Substitutions in a nanobody against a DUF6504 domain-containing protein

Target, a DUF6504 domain-containing protein from a Microbacteriaceae bacterium: MGRIDEAVAVLVDHEGAPTLFRWREKDYQVSSRPVRWFARAEWWAGERAHRGIGSGVLEVEMWRFLATADGSKTSFELLHNSAANSWKLLRRFE

Starting nanobody: QVQLQESGGGLVQSGGSLRLSCAASRNIGSFSRLGWYRQAPGNQRELVASITSIGRIDYVDSVKGRFTISRDIAENTVYLQMNSLNPEDTAVYYCKGDNLAGTTVLEYWGKGTQVTVSS

In silico complex, binder last:
């Protein structure tokens, strides 16, 4: 399965972890403890010299978890851009 | 178009209890999440308690065991039972509804109700 890279609406708990998100008109309930890590923006390798990336390195919050819709469990990987307060679905596993 | 109206705030002594109510002009079963937030003067508005459409409940650590969120779909009302209140709970309490809509979250806020806890 290739990359999805679609904007999604996400509700978080009081610690900022995803609990529910909507993708393609379905609501997915997070059903495992989400795993969080931080990553640098993927575009940095090819565009660093052109954009002055050293002055504004973008760090994005990554999440992986199981979620259910219609009884099926699937693993999802989400990206949260904290500065823009926006979310993207990057991958679905299986 | 969607209206949320809080009630039940007031002045109470430390150790006391209050029950907040939030009446909605729309079926509360249609929200993706309903919740209570609070804001003390000079502070950011913070989540206190929330309940999702599937019944998942979240509480901030400082209120666990003291506060209980519930909803009555037939009465179209969400509640916050607040027990063992202390002065740090003093704030304006807001009811909030959230709907997941496409790629955005639609947010609906009430006007707030003041809770004041005296020592």
């Amino acid at each position: 399965m290739g990359r999805i890279d679609e904007a999604v609406a996400v509700l978080v708990d009081h610690e900022g972890a995803p609990t529910l998100f909507r993708w393609r008109e379905k609501d997915y309930q997070v059903s495992s403890r989400p795993v969080r890590w931080f990553a640098r923006a993927e575009w940095w390798a090819g565009e660093r010299a052109h954009r002055g990336i050293g002055s504004g390195v973008l760090e994005v919050e990554m999440w992986r978890f199981l979620a259910t819709a219609d009884g099926s469990k699937t693993s999802f990987e989400l990206l949260h851009n904290s500065a823009a307060n926006s979310w993207k679905l990057l991958r679905r596993f299986e | 178009q969607v209206q949320l109206q809080e009630s039940g705030g007031g002045l109470v002594q430390s150790g006391g209890s209050l029950r907040l109510s939030c009446a909605a002009s729309r079926n509360i079963g249609s929200f993706s999440r309903l919740g209570w937030y609070r804001q003390a003067p000079g502070n950011q508005r913070e989540l206190v308690a929330s309940i999702t459409s599937i019944g998942r409940i979240d509480y901030v650590d400082s209120v666990k065991g003291r506060f209980t969120i519930s909803r009555d779909i037939a009465e179209n009302t969400v509640y916050l039972q607040m027990n063992s209140l202390n002065p740090e709970d003093t704030a304006v309490y807001y009811c909030k509804g959230d709907n997941l809509a496409g790629t955005t979250v639609l947010e609906y806020w009430g006007k707030g109700t003041q809770v004041t806890v005296s020592s």

The site comprised the target's strand residues A9 to V12, T19 to R22, D27, Q29 and V30, with loop residues A7, V8, D13, H14 and S31. It mixed nonpolar side chains with charged and polar ones. Residues are numbered sequentially along each chain, not by an antibody scheme. All structures and effects on binding were computed, and none was measured experimentally. Each variant was made from, and compared with, the parent sequence, meaning the best design up to that point.

1. T103→A shortened a CDR3 residue that rested against the target's A7. Computed binding was essentially unchanged. Alanine touched the target's A7 and V8, suggesting that the threonine hydroxyl contributed little. The parent sequence kept T103.

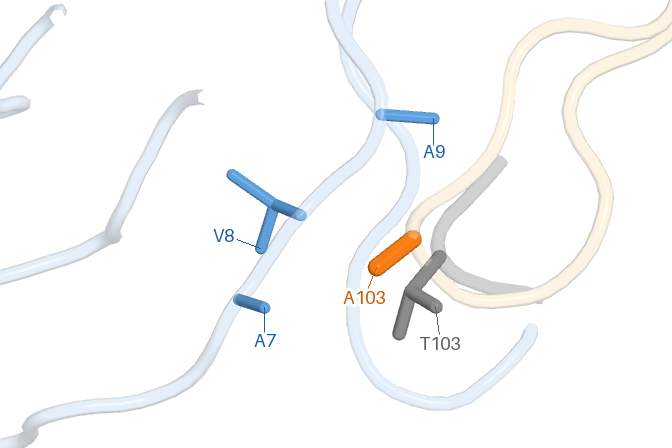
T103→A beside target A7, V8 and A9, with the old side chain gray, the new one orange and target residues blue. Here and below, any dashes link polar atoms that lie close in one sampled model; the text counts only contacts that most of the models share.

2. L100→R put a charge in CDR3 where leucine lay against the target's A9, L11, L20, F21 and R22, and hydrogen-bonded to R22 through its backbone. Computed binding went down sharply, and leucine stayed. No reliable pose emerged, but a positive charge probably suited neither this largely nonpolar patch nor the neighboring target arginine.

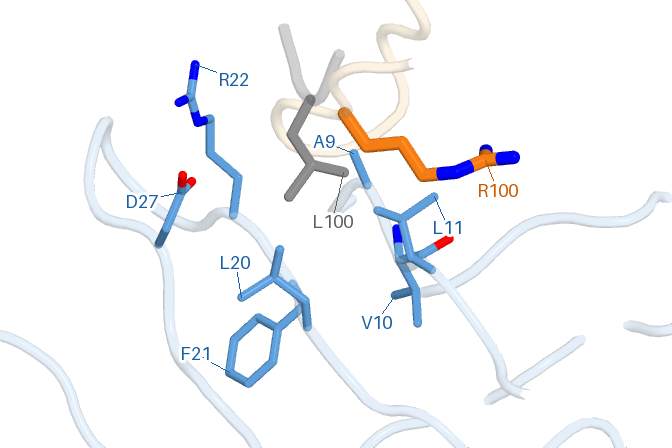
L100→R, overlaid on the parent pose, with target L11, L20, F21 and R22.

3. L100→G/T104→V removed the same leucine side chain and replaced a CDR3 threonine that only grazed the target's A9. Computed binding fell steeply, and neither substitution was kept. The complex could not be modelled with confidence. Leaving the nonpolar patch uncovered was the likeliest cause, although the two effects were not separated.

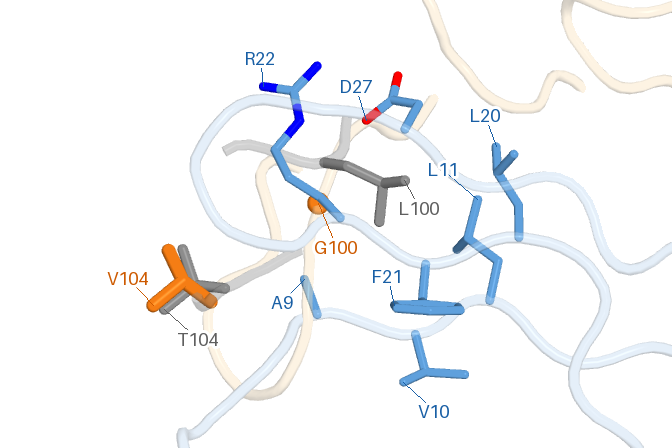
L100→G/T104→V, overlaid on the parent pose, with target A9, L11, L20 and F21.

4. L100→F placed an aromatic ring where leucine met the target's A9, L11 and L20 to R22. Computed binding went up, and this variant became the parent sequence. Phenylalanine kept that packing and reached the target's V10 and D27, while binder T103 gained contact with target V8. The broader nonpolar surface apparently outweighed the loss of the backbone hydrogen bond to R22.

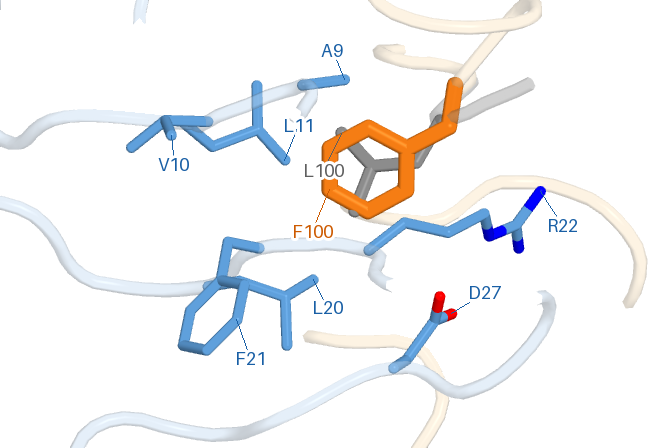
L100→F among target A9, V10, L11, L20, F21, R22 and D27.

5. S32→N lengthened a CDR1 residue that had only brushed the target's L11, L20 and R22. Computed binding rose, and N32 joined the parent sequence. Asparagine formed a hydrogen bond to the target's D27, probably because its amide could reach a carboxylate that serine could not.

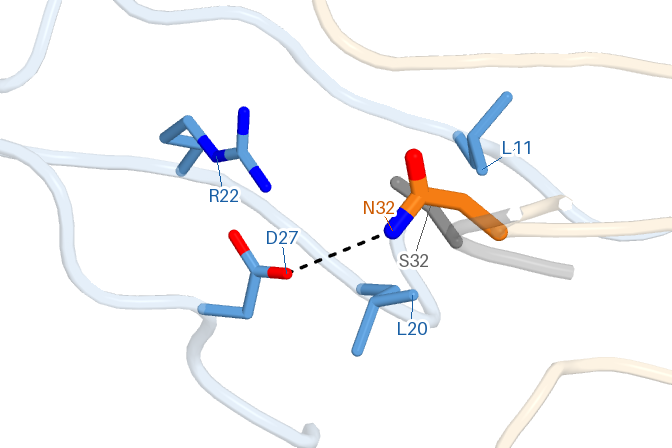
S32→N with target L11, L20, R22 and D27.

6. T103→V exchanged a hydroxyl for a methyl group in the residue lying against the target's A7 and V8. Computed binding held level, so threonine remained. Valine made the same contacts, and its greater hydrophobicity seemed to offer little at this loop.

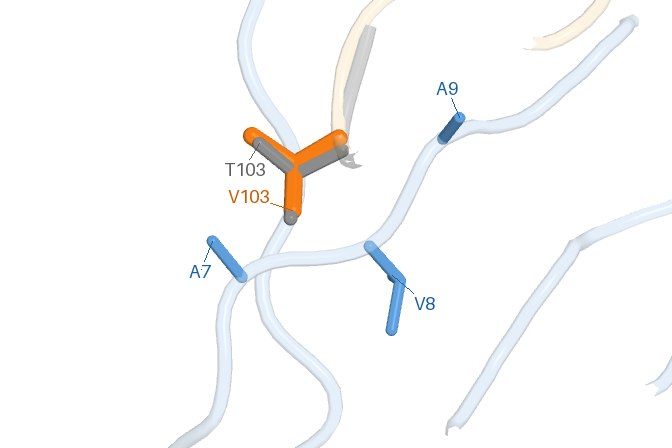
T103→V next to target A7, V8 and A9.

7. R33→M/I54→F altered CDR1 and CDR2 together. Arginine had leaned on the target's L11 and hydrogen-bonded to the backbone of V12, while isoleucine had touched the target's Q29. Computed binding went up, and both substitutions entered the parent sequence. Methionine retained the L11 contact without the hydrogen bond, and phenylalanine spread across the target's L20, D27 and Q29. Binder R56 lost a contact with target T19. The wider ring and an uncharged neighbor for L11 were both plausible benefits, but neither was tested alone.

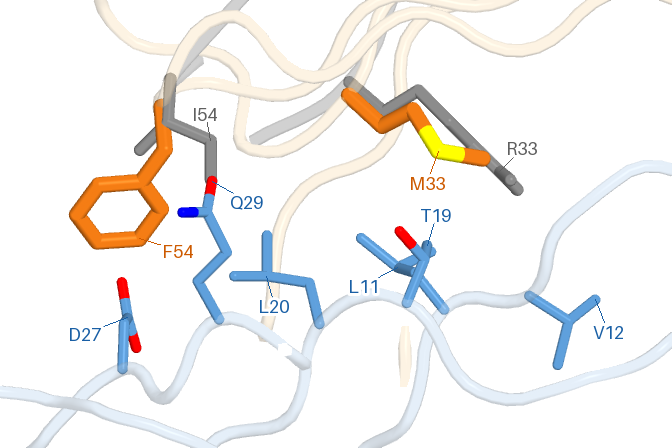
R33→M/I54→F with target L11, V12, T19, L20, D27 and Q29.

8. N32→D replaced the amide that hydrogen-bonded to the target's D27 with a carboxylate of similar size. Computed binding dropped heavily, and asparagine was retained. The hydrogen bond was gone and two negative charges now sat close together, so repulsion probably compounded the loss.

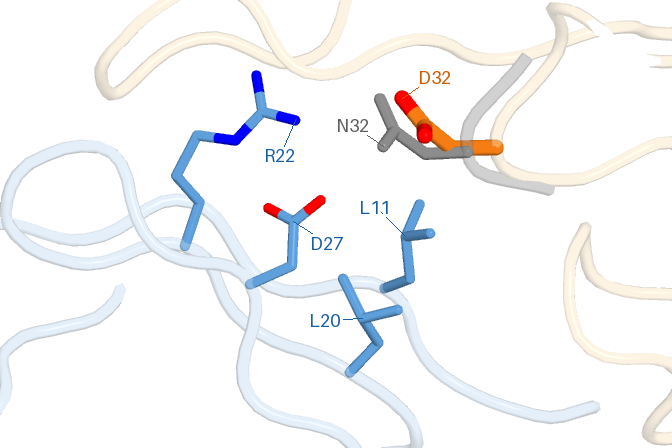
N32→D with target L11, L20, R22 and D27.

9. F54→Y added a hydroxyl to the CDR2 ring covering the target's L20, D27 and Q29. There was no clear change in computed binding, and F54 stayed. Tyrosine kept the L20 and Q29 contacts but not the one with D27, which suggested that this last contact was dispensable.

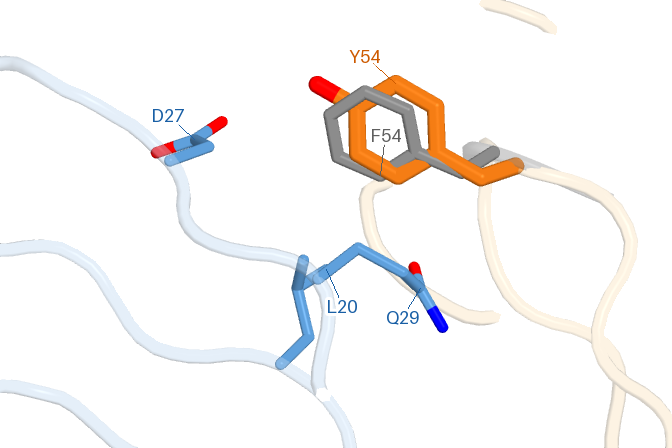
F54→Y against target L20, D27 and Q29.

10. N32→G removed the side chain that hydrogen-bonded to the target's D27. Computed binding went down, and the parent sequence stood. Glycine only skimmed the target's L11 and L20, and binder F100 lost contact with target V10. The decline was smaller than with aspartate, consistent with losing a hydrogen bond without adding repulsion.

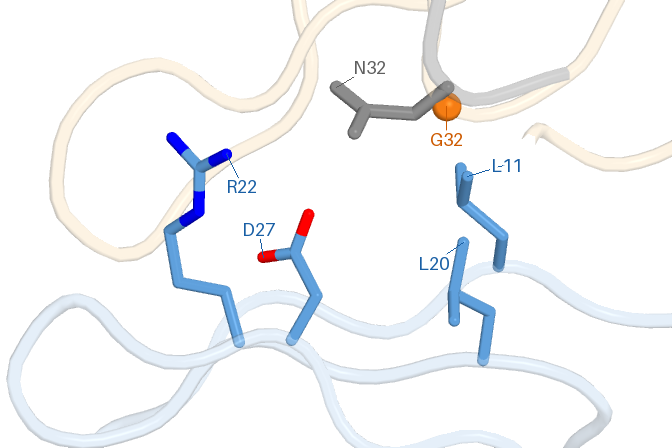
N32→G with target L11, L20, R22 and D27.

11. S53→V/F100→Y changed a CDR2 serine at the fringe of the target's L20 and added a hydroxyl to the ring seated on the target's A9 to L11, L20 to R22 and D27. A large fall in computed binding followed, and both were discarded. With no dependable pose, the cause was uncertain. The hydroxyl may have been crowded or buried without a partner, though valine could also have contributed.

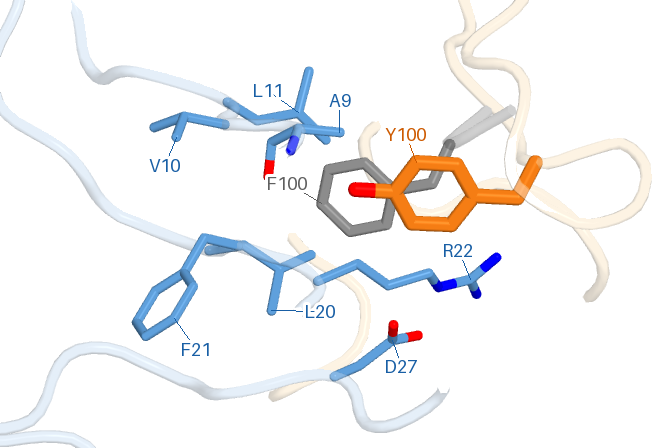
F100→Y, overlaid on the parent pose, with target L11, L20, F21 and R22.

12. T103→V was tried again, this time with M33 and F54 in the binder and threonine still against the target's A7 and V8. Computed binding stayed about the same, and T103 was kept. Valine again preserved both contacts, so the substitutions elsewhere had apparently not made this position more selective.

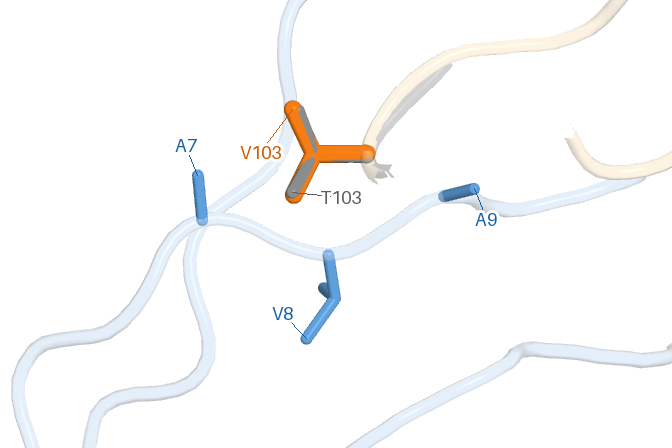
T103→V alongside target A7, V8 and A9.

13. D58→L/F100→V replaced the CDR3 ring on the target's nonpolar patch along with a CDR2 aspartate. That aspartate lay against the target's H14 and like-charged D13, and hydrogen-bonded to both the side chain and backbone of H14. Computed binding went far down, leaving the parent sequence as it was. No trustworthy pose was obtained. Valine may have been too short to cover the patch, and leucine could not supply aspartate's hydrogen bonds, so either could have outweighed any relief of repulsion.

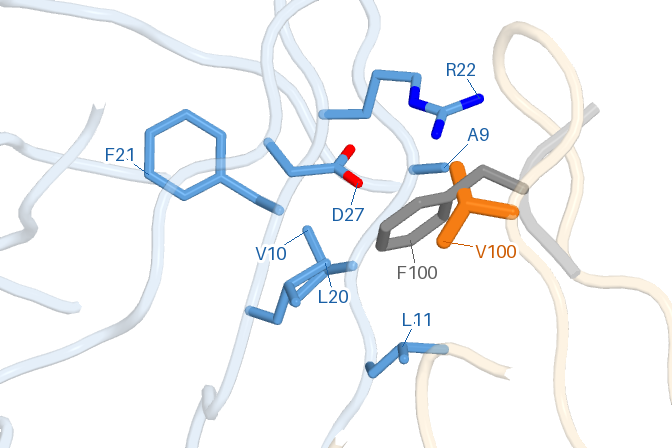
F100→V with target A9, L11, L20, F21 and R22.

14. N32→W/Y59→F put a bulky ring in place of the hydrogen-bond partner of the target's D27, and took the hydroxyl from a CDR2 tyrosine whose backbone bonded to the target's H14. Computed binding declined sharply, and neither was adopted. F59 kept the backbone bond, whereas W32 merely pressed against D27. Binder F54 lost contact with D27, and binder T52 gained one with target L20. The lost hydrogen bond and added bulk made tryptophan the likelier cause, though it was not tested alone.

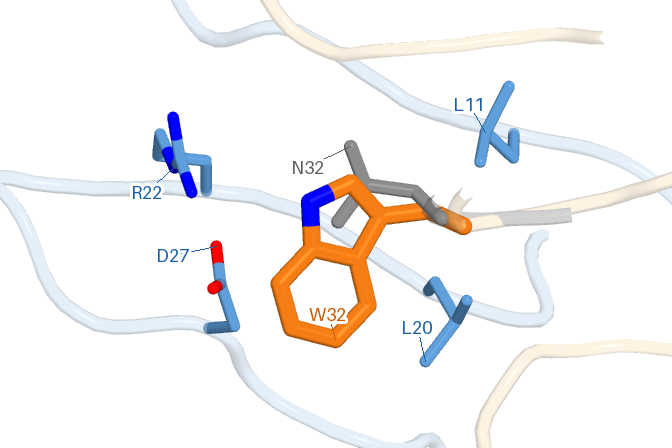
N32→W with target L11, L20, R22 and D27.

15. S53→N enlarged the CDR2 residue that just reached the target's L20. Computed binding hardly moved, and serine remained. Asparagine was equally marginal to the interface and apparently found no polar partner on the target.

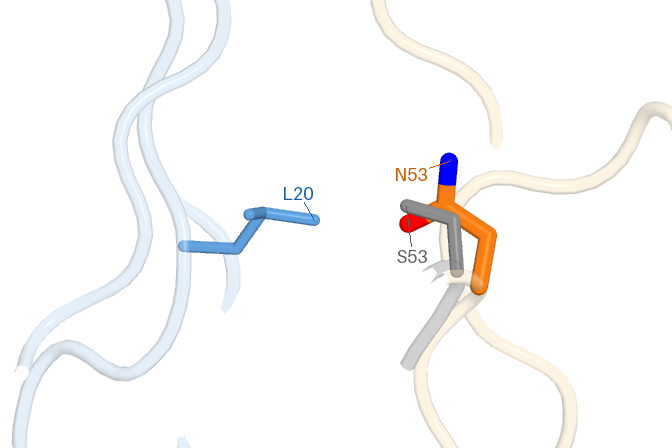
S53→N near target L20.

16. T103→P introduced a rigid residue where CDR3 met the target's A7 and V8. Computed binding was comparable to that of the parent sequence, which was retained. Proline touched the same residues, so the loop seemed to accommodate its backbone constraint.

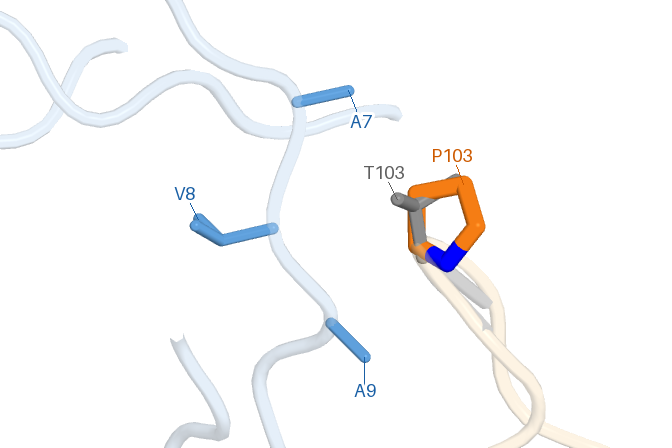
T103→P with target A7, V8 and A9.

17. Y59→L replaced the aromatic residue whose backbone hydrogen-bonded to the target's H14. Computed binding went neither clearly up nor down, and Y59 stayed. Leucine made only glancing contact with H14 and the backbone bond was absent, implying that neither the ring nor that bond was essential.

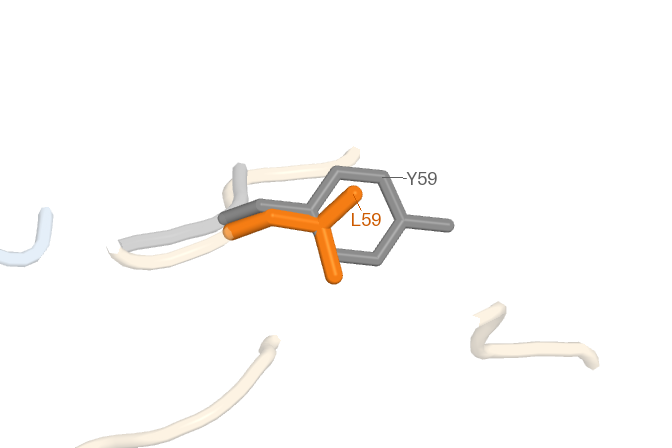
Y59→L, with no target residue close enough to be drawn.

The best design overall carried S32→N/R33→M/I54→F/L100→F. Its computed binding was far above that of the starting nanobody, and its interface was predicted with confidence.

Final sequence: QVQLQESGGGLVQSGGSLRLSCAASRNIGSFNMLGWYRQAPGNQRELVASITSFGRIDYVDSVKGRFTISRDIAENTVYLQMNSLNPEDTAVYYCKGDNFAGTTVLEYWGKGTQVTVSS

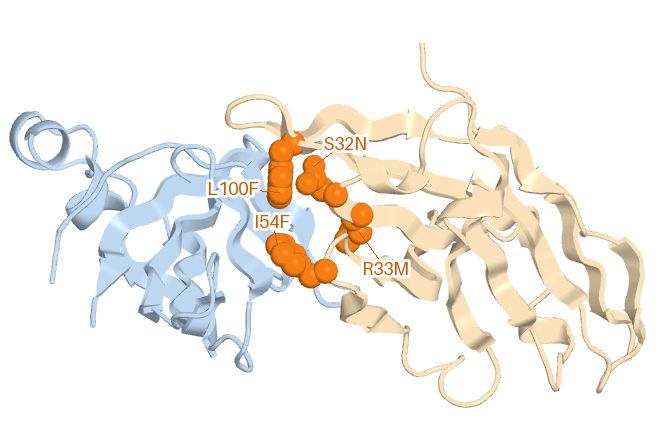
The final complex, with the target pale blue, the binder pale orange and side chains that differ from the start shown as orange spheres.

Against this target, the predictions favored a large nonpolar side chain at binder position 100, covering the target's A9 to L11 and L20 to R22. Phenylalanine did best and leucine was workable. Arginine fared badly, as did glycine, valine and tyrosine, though those three were tried only alongside other substitutions. At binder position 32, the predictions favored a modest, neutral hydrogen-bond donor for the target's D27, namely asparagine. They argued against a negative charge, a missing side chain and probably a bulky ring.

Methionine at binder position 33, against target L11, was favored jointly with an aromatic ring at 54, across target L20 and Q29, where tyrosine served about as well as phenylalanine. Binder D58 and R56 held hydrogen bonds to the target's H14 and V30 backbone, respectively, and binder D98 and V105 lay against target L11, but their individual worth was not established. Binder position 103 accepted alanine, valine and proline, 53 accepted asparagine and 59 accepted leucine, all without predicted gain. Above all, the predictions favored covering the nonpolar strand surface without adding charge to it, and giving the target's D27 an uncharged polar partner.